Researcher: The target is a class II aldolase/adducin N-terminal domain-containing protein from the FCB group, possibly just one domain of it. The binder is a nanobody, and both chains are numbered sequentially.

Target: MVIQKWTAKMKPMQRPEFIETLKELNHLYRKHGRVVWSRVHNELYGGHVIFMERDFPDIQTLDTDETHSLEPDIFETKVRLLESVVPGSVVVTHYHAVDMA

Starting binder: QVQLVETGGGLVQTGGSLRLSCKASGRTIEAYNMGWFRQAPGKERDFVAKILGFVGRITYADSVKGRFTISRDNASNMVYLLMNNLKPEDTAVYYCAAGRYARGDLTSPEDYDYWGQGTQVTVSS

Predicted complex (target, then binder):
């Protein structure tokens, strides 16, 4: 399992708008059969950092999701989402899940 | 709905470096898939590098991997191509491109919606 983690700093007073737009983005992702953002977290102490994650079964599914998408409504919603964050603050990292069972 | 202007081309000797800039206006480029392509005389427009919108994943053509670096500055709405260890084979017109969504692996010109007019890079022996 591959985990994509997206992290950004919120612009002042923009967290409610970000969350509302992210809910819309996930609705559109479900509508188009794409992998949704989950595990959405705010920074606990003093920061305006938000984290969100998506899980893919393998790297090939991740690559397909990122390169074979023809959804104008998703694109416009992503533009709106990015308006709530500090430009240049987005960091994306990828992980292999470790099985602890 | 986005306009792209490339700058930074010029004449450089083999082994030299150049940094190309692509200034975008109209909309934030962070949501767009951004690419660099190049076209040598008598050849087709070839993929050089891309950076995916939103998630920011970067890919290079094999011929430039390790020598070229794509980056973007979302605050200034700029995309860059840093070209090191230039060779005569790198001589081409370089184009910046932007795409709203993907129809393939984003390594073909047909995958992109908006183009700059290009900047000439000439690498002398």
């Amino acid at each position: 399992m591959v985990i994509q983690k997206w992290t950004a700093k919120m612009k002042p007073m923009q967290r409610p708008e970000f969350i509302e737009t992210l809910k819309e983005l996930n609705h559109l992702y479900r509508k188009h059969g794409r992998v949704v953002w989950s595990r959405v977290h705010n920074e606990l102490y003093g920061g305006h950092v938000i984290f969100m994650e998506r899980d893919f079964p393998d790297i090939q599914t991740l690559d397909t999701d990122e390169t074979h998408s023809l959804e104008p409504d998703i694109f416009e919603t992503k533009v709106r989402l990015l308006e709530s964050v500090v430009p240049g603050s987005v960091v994306v990292t990828h992980y292999h899940a470790v099985d602890m069972a | 709905q986005v306009q792209l202007v490339e700058t930074g081309g010029g004449l450089v000797q083999t082994g030299g470096s150049l940094r190309l800039s692509c200034k975008a206006s109209g909309r934030t480029i962070e949501a767009y898939n951004m690419g660099w392509f190049r076209q040598a005389p008598g050849k087709e427009r070839d993929f050089v590098a891309k950076i995916l919108g939103f998630v920011g994943r970067i890919t290079y053509a094999d011929s430039v991997k390790g020598r070229f670096t794509i980056s973007r500055d979302n605050a200034s709405n700029m995309v860059y191509l840093l070209m090191n260890n230039l060779k005569p084979e790198d001589t081409a017109v370089y184009y910046c491109a932007a795409g709203r969504y993907a129809r393939g692996d984003l390594t073909s010109p047909e995958d992109y919606d908006y183009w700059g007019q290009g900047t000439q890079v000439t690498v002398s022996s």

Where is the site?

Modeller: It spans helical residues such as D63, E66, F75 and L82, strand residues such as W6 and H94, and the loop from H68 to E71. Every structure and effect on binding here comes from computation, not experiment.

Researcher: So if I introduce R57G and Y101R into the binder, does binding go down?

Modeller: Yes, predicted binding drops sharply, with no reliable pose. R57 in CDR2 forms salt bridges with the target's D63 and E66, while Y101 in CDR3 lies against its L70, E71 and P72. Either loss could be responsible.

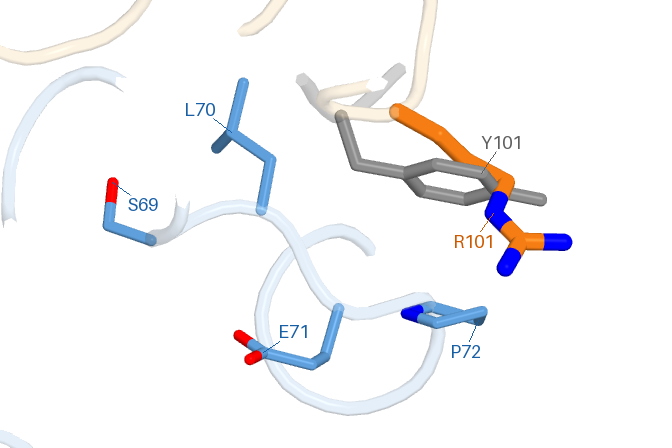
Y101R near target S69 to P72, with the old side chain gray, the new one orange and target residues blue. Each close-up shows one of several predicted models, with close polar atoms joined by dashes; the text goes by what most predictions agree on, which may be fewer bonds.

Researcher: Is the R100H, Y101L variant a weaker or stronger partner?

Modeller: Much weaker, the prediction suggests, and its placement is uncertain. R100 rests on the target's F75, so two neighbouring CDR3 contacts are disturbed at once.

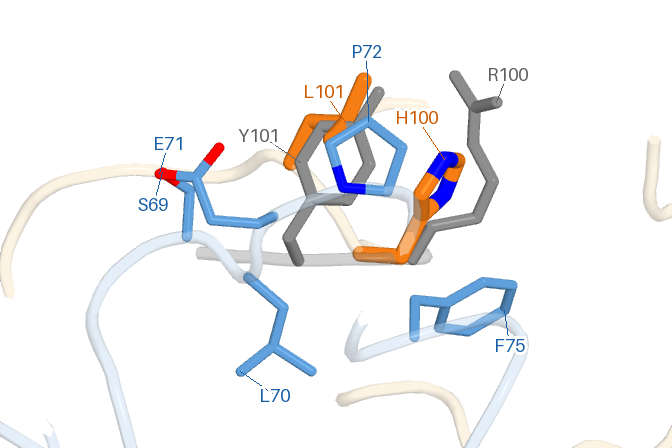
R100H and Y101L beside target L70, P72 and F75.

Researcher: What would you expect from Y101R with R103G?

Modeller: Expect far weaker binding, with no dependable pose. Both original side chains touch the target's L70. Glycine removes one and may loosen CDR3, though the two effects can't be separated.

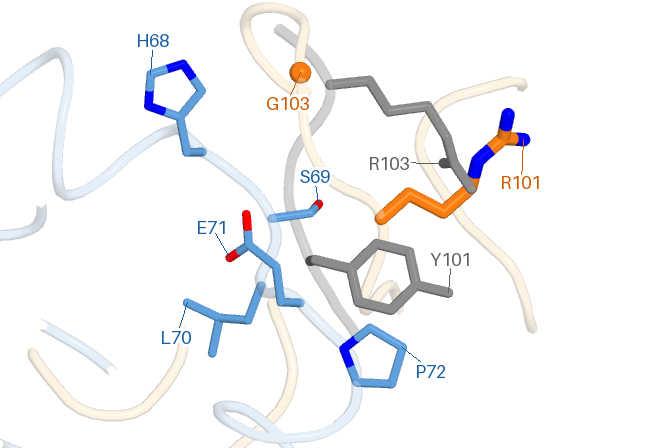
Y101R and R103G along target H68 to P72.

Researcher: How would F54Y with R57N change the interaction?

Modeller: It is predicted to weaken it greatly, leaving the pose unresolved. F54 in CDR2 nestles among the target's W6, W37, M52, K78, L81 and L82, its backbone hydrogen-bonded to W6. A hydroxyl may suit that mostly nonpolar pocket poorly, but asparagine also gives up R57's salt bridges.

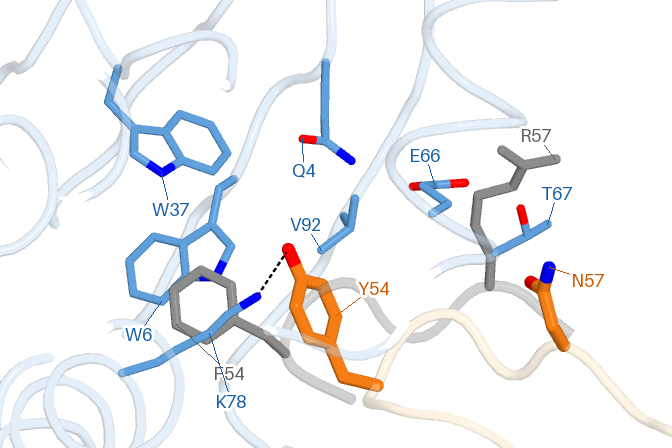
F54Y and R57N with target W6, W37, E66 and K78.

Researcher: Does Y101L alone show enhanced affinity over the working design?

Modeller: No, predicted affinity is greatly diminished, again without a trustworthy pose. This change could by itself account for the second round. I infer that the target's L70 to P72 stretch prefers a broad, flat ring to a branched side chain.

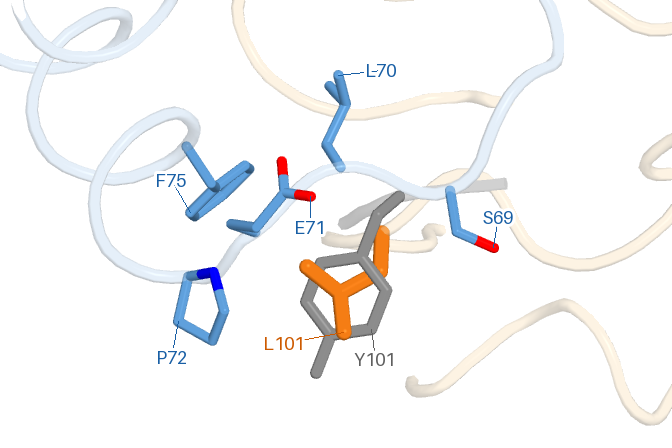
Y101L beside target L70, E71 and P72.

Researcher: Sort T28I into one of three bins: stronger, weaker or no change.

Modeller: Stronger, as modelled. T28 in CDR1 has no lasting contact, whereas isoleucine reaches the target's V79, L82 and E83, probably covering a nonpolar patch on that helix. The working design now carries I28.

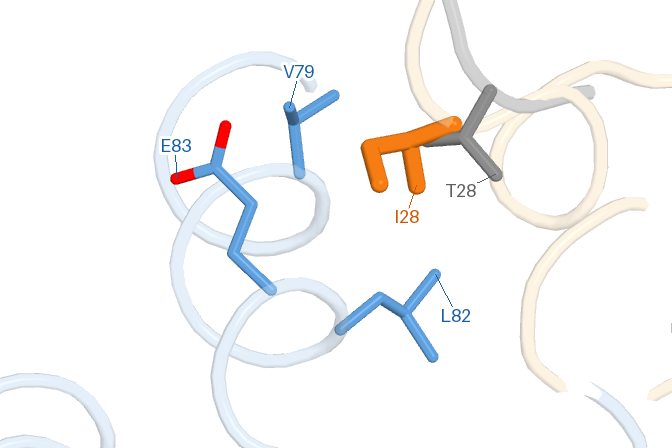
T28I next to target V79, L82 and E83.

Researcher: If I add L52I and V55T, does binding go down?

Modeller: No, predicted binding goes up, and both changes stay. In CDR2, I52 touches the target's E66 just as leucine does. T55 keeps valine's contacts with Q4 and E66 and adds a hydrogen bond to E66. A hydroxyl at nearly the same size is a plausible explanation, but neither change appears alone.

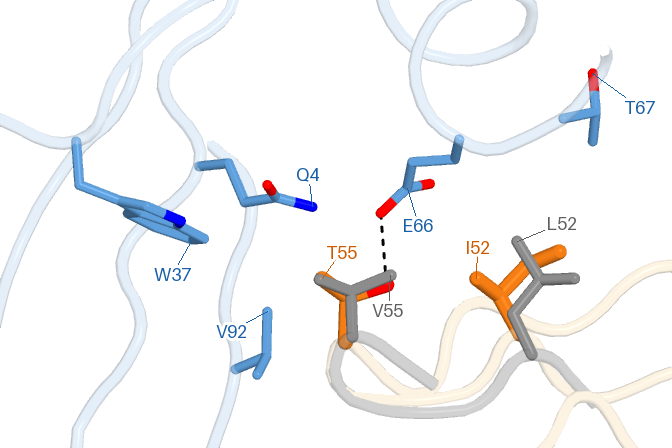
L52I and V55T near target Q4, W37 and E66.

Researcher: Is the F54E, R57D variant a weaker or stronger partner?

Modeller: Far weaker, it appears from the prediction, with no convincing pose. Glutamate would put a charge in F54's nonpolar pocket, and aspartate would face the target's acidic D63 and E66. Both look unfavorable.

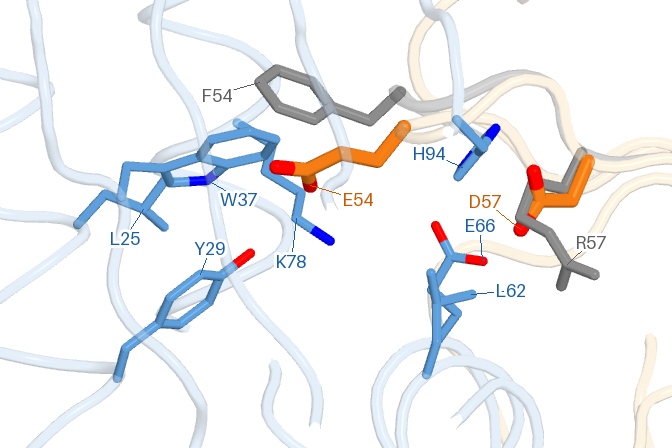
F54E and R57D, laid onto the earlier design's pose, with target W37, E66 and K78.

Researcher: What would you expect from R27W?

Modeller: Expect weaker binding. R27 in CDR1 pairs with the target's E76 in the starting design and with E83 in the working design. Tryptophan finds no steady partner, and the binder's I28 loses touch with V79. Charge seems more useful here than bulk.

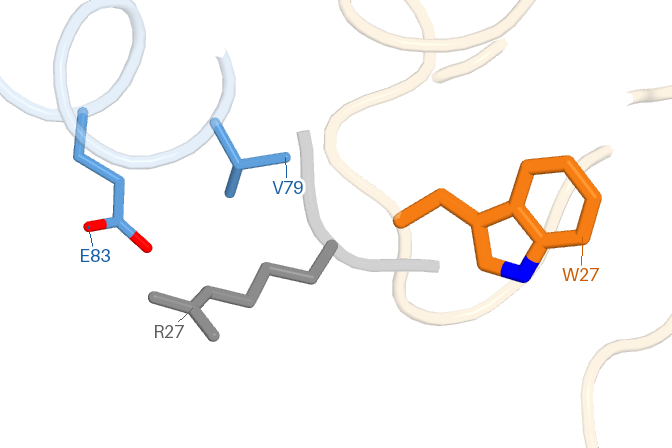
R27W near target V79 and E83.

Researcher: How would T55Y with D105I change the interaction?

Modeller: It would weaken it greatly, by the prediction. Y55 reaches the target's R54 and hydrogen-bonds to its Y29 and K78, but the hydrogen bond to E66 goes, as does I28's contact with E83. Position 105 in CDR3 only grazes the target either way. New contacts need not mean a better fit.

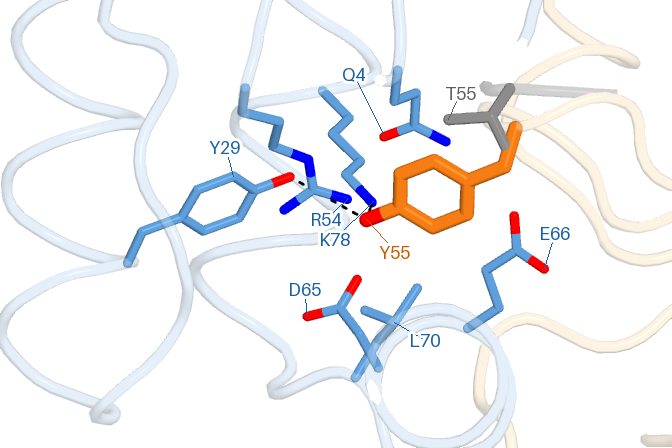
T55Y among target Q4, Y29, R54, E66 and K78.

Researcher: Does T55Y alone enhance affinity?

Modeller: No, computed affinity falls steeply and the pose becomes uncertain, so the loss doesn't require D105I. The space beside the target's Q4 and E66 accommodates valine or threonine, but a tyrosine ring is probably too large.

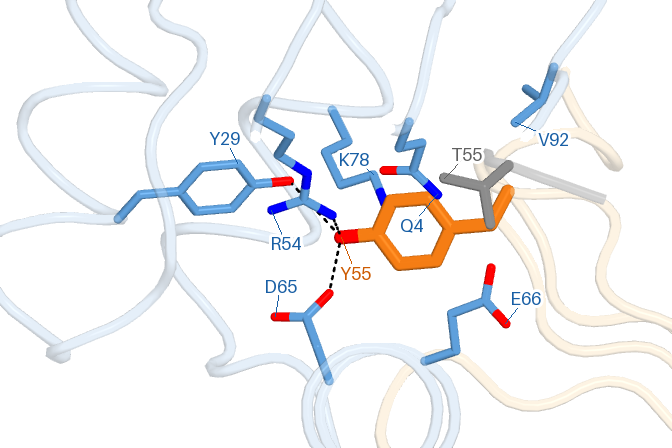
T55Y with target Q4, E66 and V92.

Researcher: Which bin for F54M: stronger, weaker or no change?

Modeller: Weaker, by a wide predicted margin. Of phenylalanine's pocket partners, methionine keeps only W6 and L82, and the backbone hydrogen bond disappears. The binder's I28 and A31 also lose contacts with the target helix. Being nonpolar is apparently insufficient without the ring's shape.

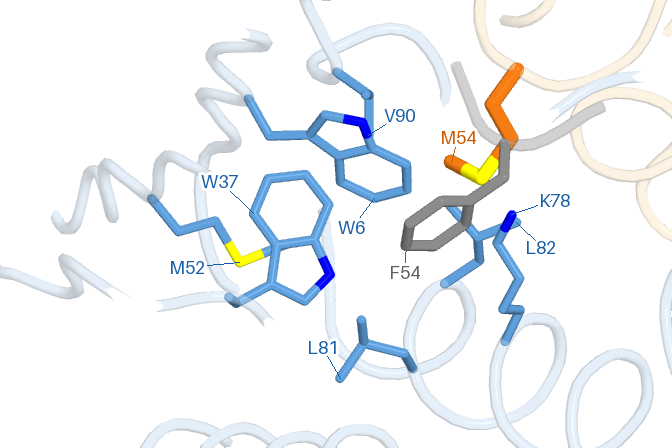
F54M among target W6, W37, M52, L81 and L82.

Researcher: If I introduce F54W and G104E, does binding go down?

Modeller: Yes, it drops heavily in the prediction. Tryptophan retains most pocket contacts but loses M52 and the hydrogen bond to W6. The binder's I28 slips off V79, while its framework A75 meets the target's P87, suggesting a shifted pose. E104 in CDR3 keeps a backbone hydrogen bond to the target's H68. The larger ring may fit badly, but the glutamate could contribute too.

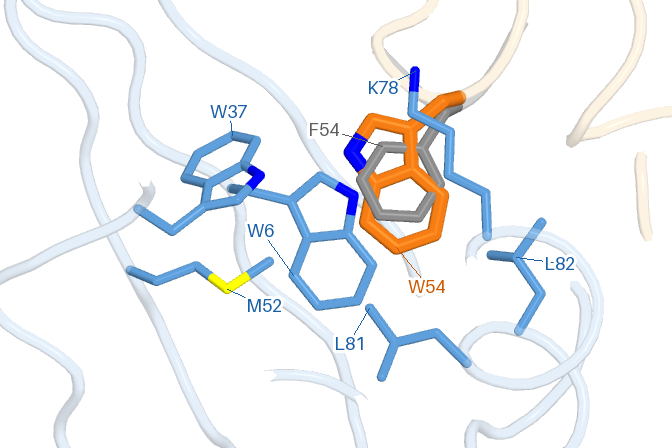
F54W among target W6, W37, M52, K78 and L82.

Researcher: Is the A102L variant a weaker or stronger partner?

Modeller: Much weaker, as computed. A102 in CDR3 touches the target's T67 and bonds backbone to backbone with S69. Leucine keeps a hydrogen bond and adds packing on H68 and S69, yet the binder's I28, I52 and Y101 lose V79, E66 and L70 respectively. The extra bulk may lever the binder out of position.

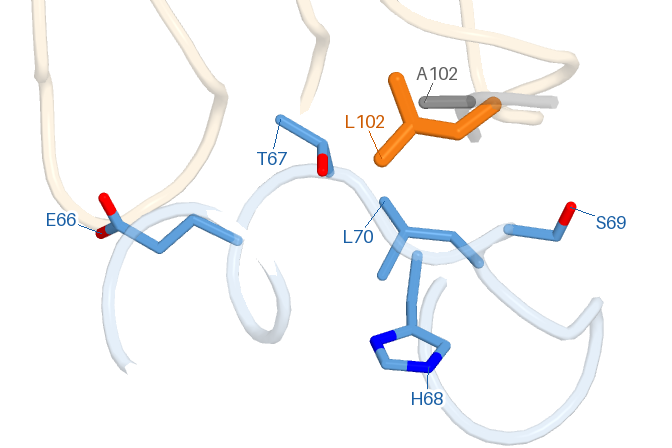
A102L against target T67, H68 and S69.

Researcher: What would you expect from Y32T with A102T?

Modeller: Expect much weaker binding, with no settled pose. Y32 in CDR1 leans on the target's F75, and threonine removes that ring. A branched residue at 102 could also crowd the target loop, as leucine seems to, but the blame can't be divided.

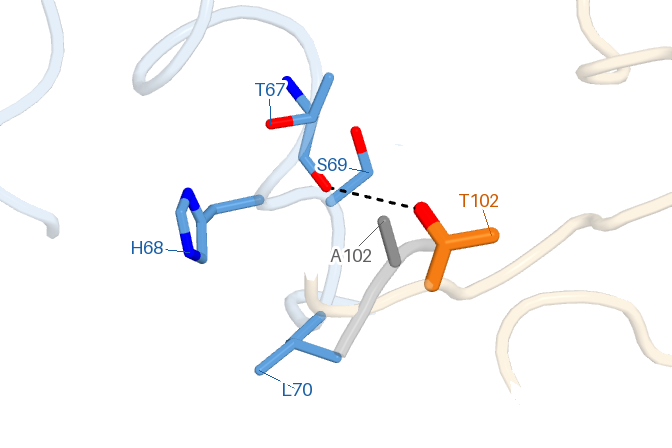
A102T beside target T67 to L70.

Researcher: How would R57W with R100K change the interaction?

Modeller: It is predicted to strengthen it, and both changes are kept. W57 gives up the salt bridges but retains packing on the target's L62, E66 and H94, adds I59 and D63, and hydrogen-bonds to D63. The binder's T55 gains contact with W37, and its T59 bonds to D63. K100 rests on F75 as arginine does. The broad indole may be the cause, though it isn't isolated. Positive charge at 57 is evidently dispensable in this combination.

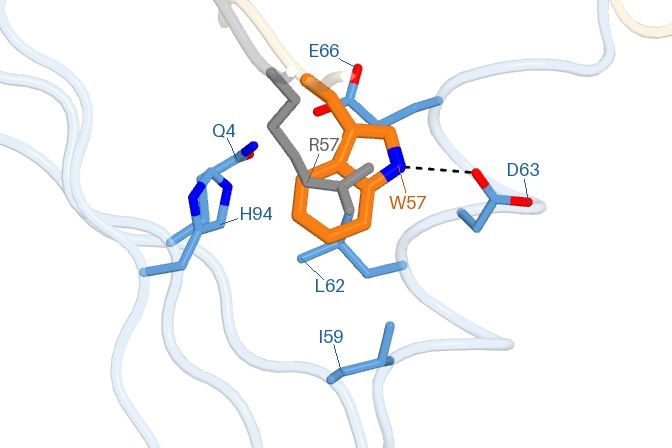
R57W with target I59, L62, D63, E66 and H94.

Researcher: Which design is best overall?

Modeller: The one combining T28I, L52I, V55T, R57W and R100K. Its predicted binding is far better than the starting design's, and its interface is confidently modelled.

Final binder: QVQLVETGGGLVQTGGSLRLSCKASGRIIEAYNMGWFRQAPGKERDFVAKIIGFTGWITYADSVKGRFTISRDNASNMVYLLMNNLKPEDTAVYYCAAGKYARGDLTSPEDYDYWGQGTQVTVSS

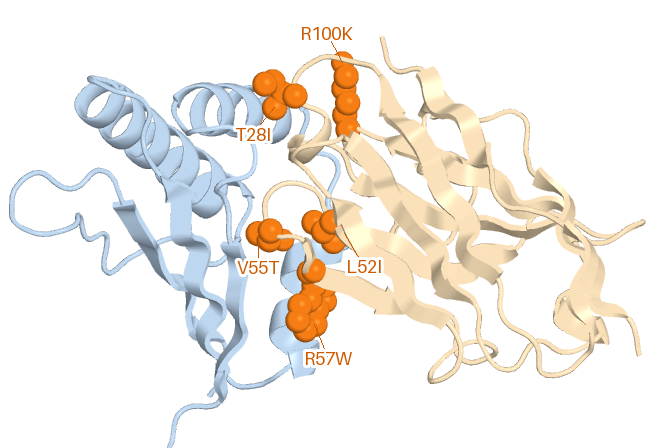
The final complex, with the target pale blue, the binder pale orange and the changed side chains as orange spheres.

Researcher: What does this target want from a binder?

Modeller: The predictions favor phenylalanine at binder position 54 for the pocket around the target's W6, and tyrosine at 101 against its L70 to P72. Along the helix bearing V79 and E83, they favor nonpolar I28 beside positively charged R27. Position 102 seems to need a small side chain, letting its backbone pair with the target loop.

Around the target's D63 and E66, they favor a small hydrogen-bonding residue at 55 and a broad one at 57, although T55 is supported only alongside I52, and W57 only alongside K100. They argue against bulk at 55 or 102, giving up the charge at 27, and replacing the rings at 54 or 101. Acidic residues at 54 and 57 fare poorly together.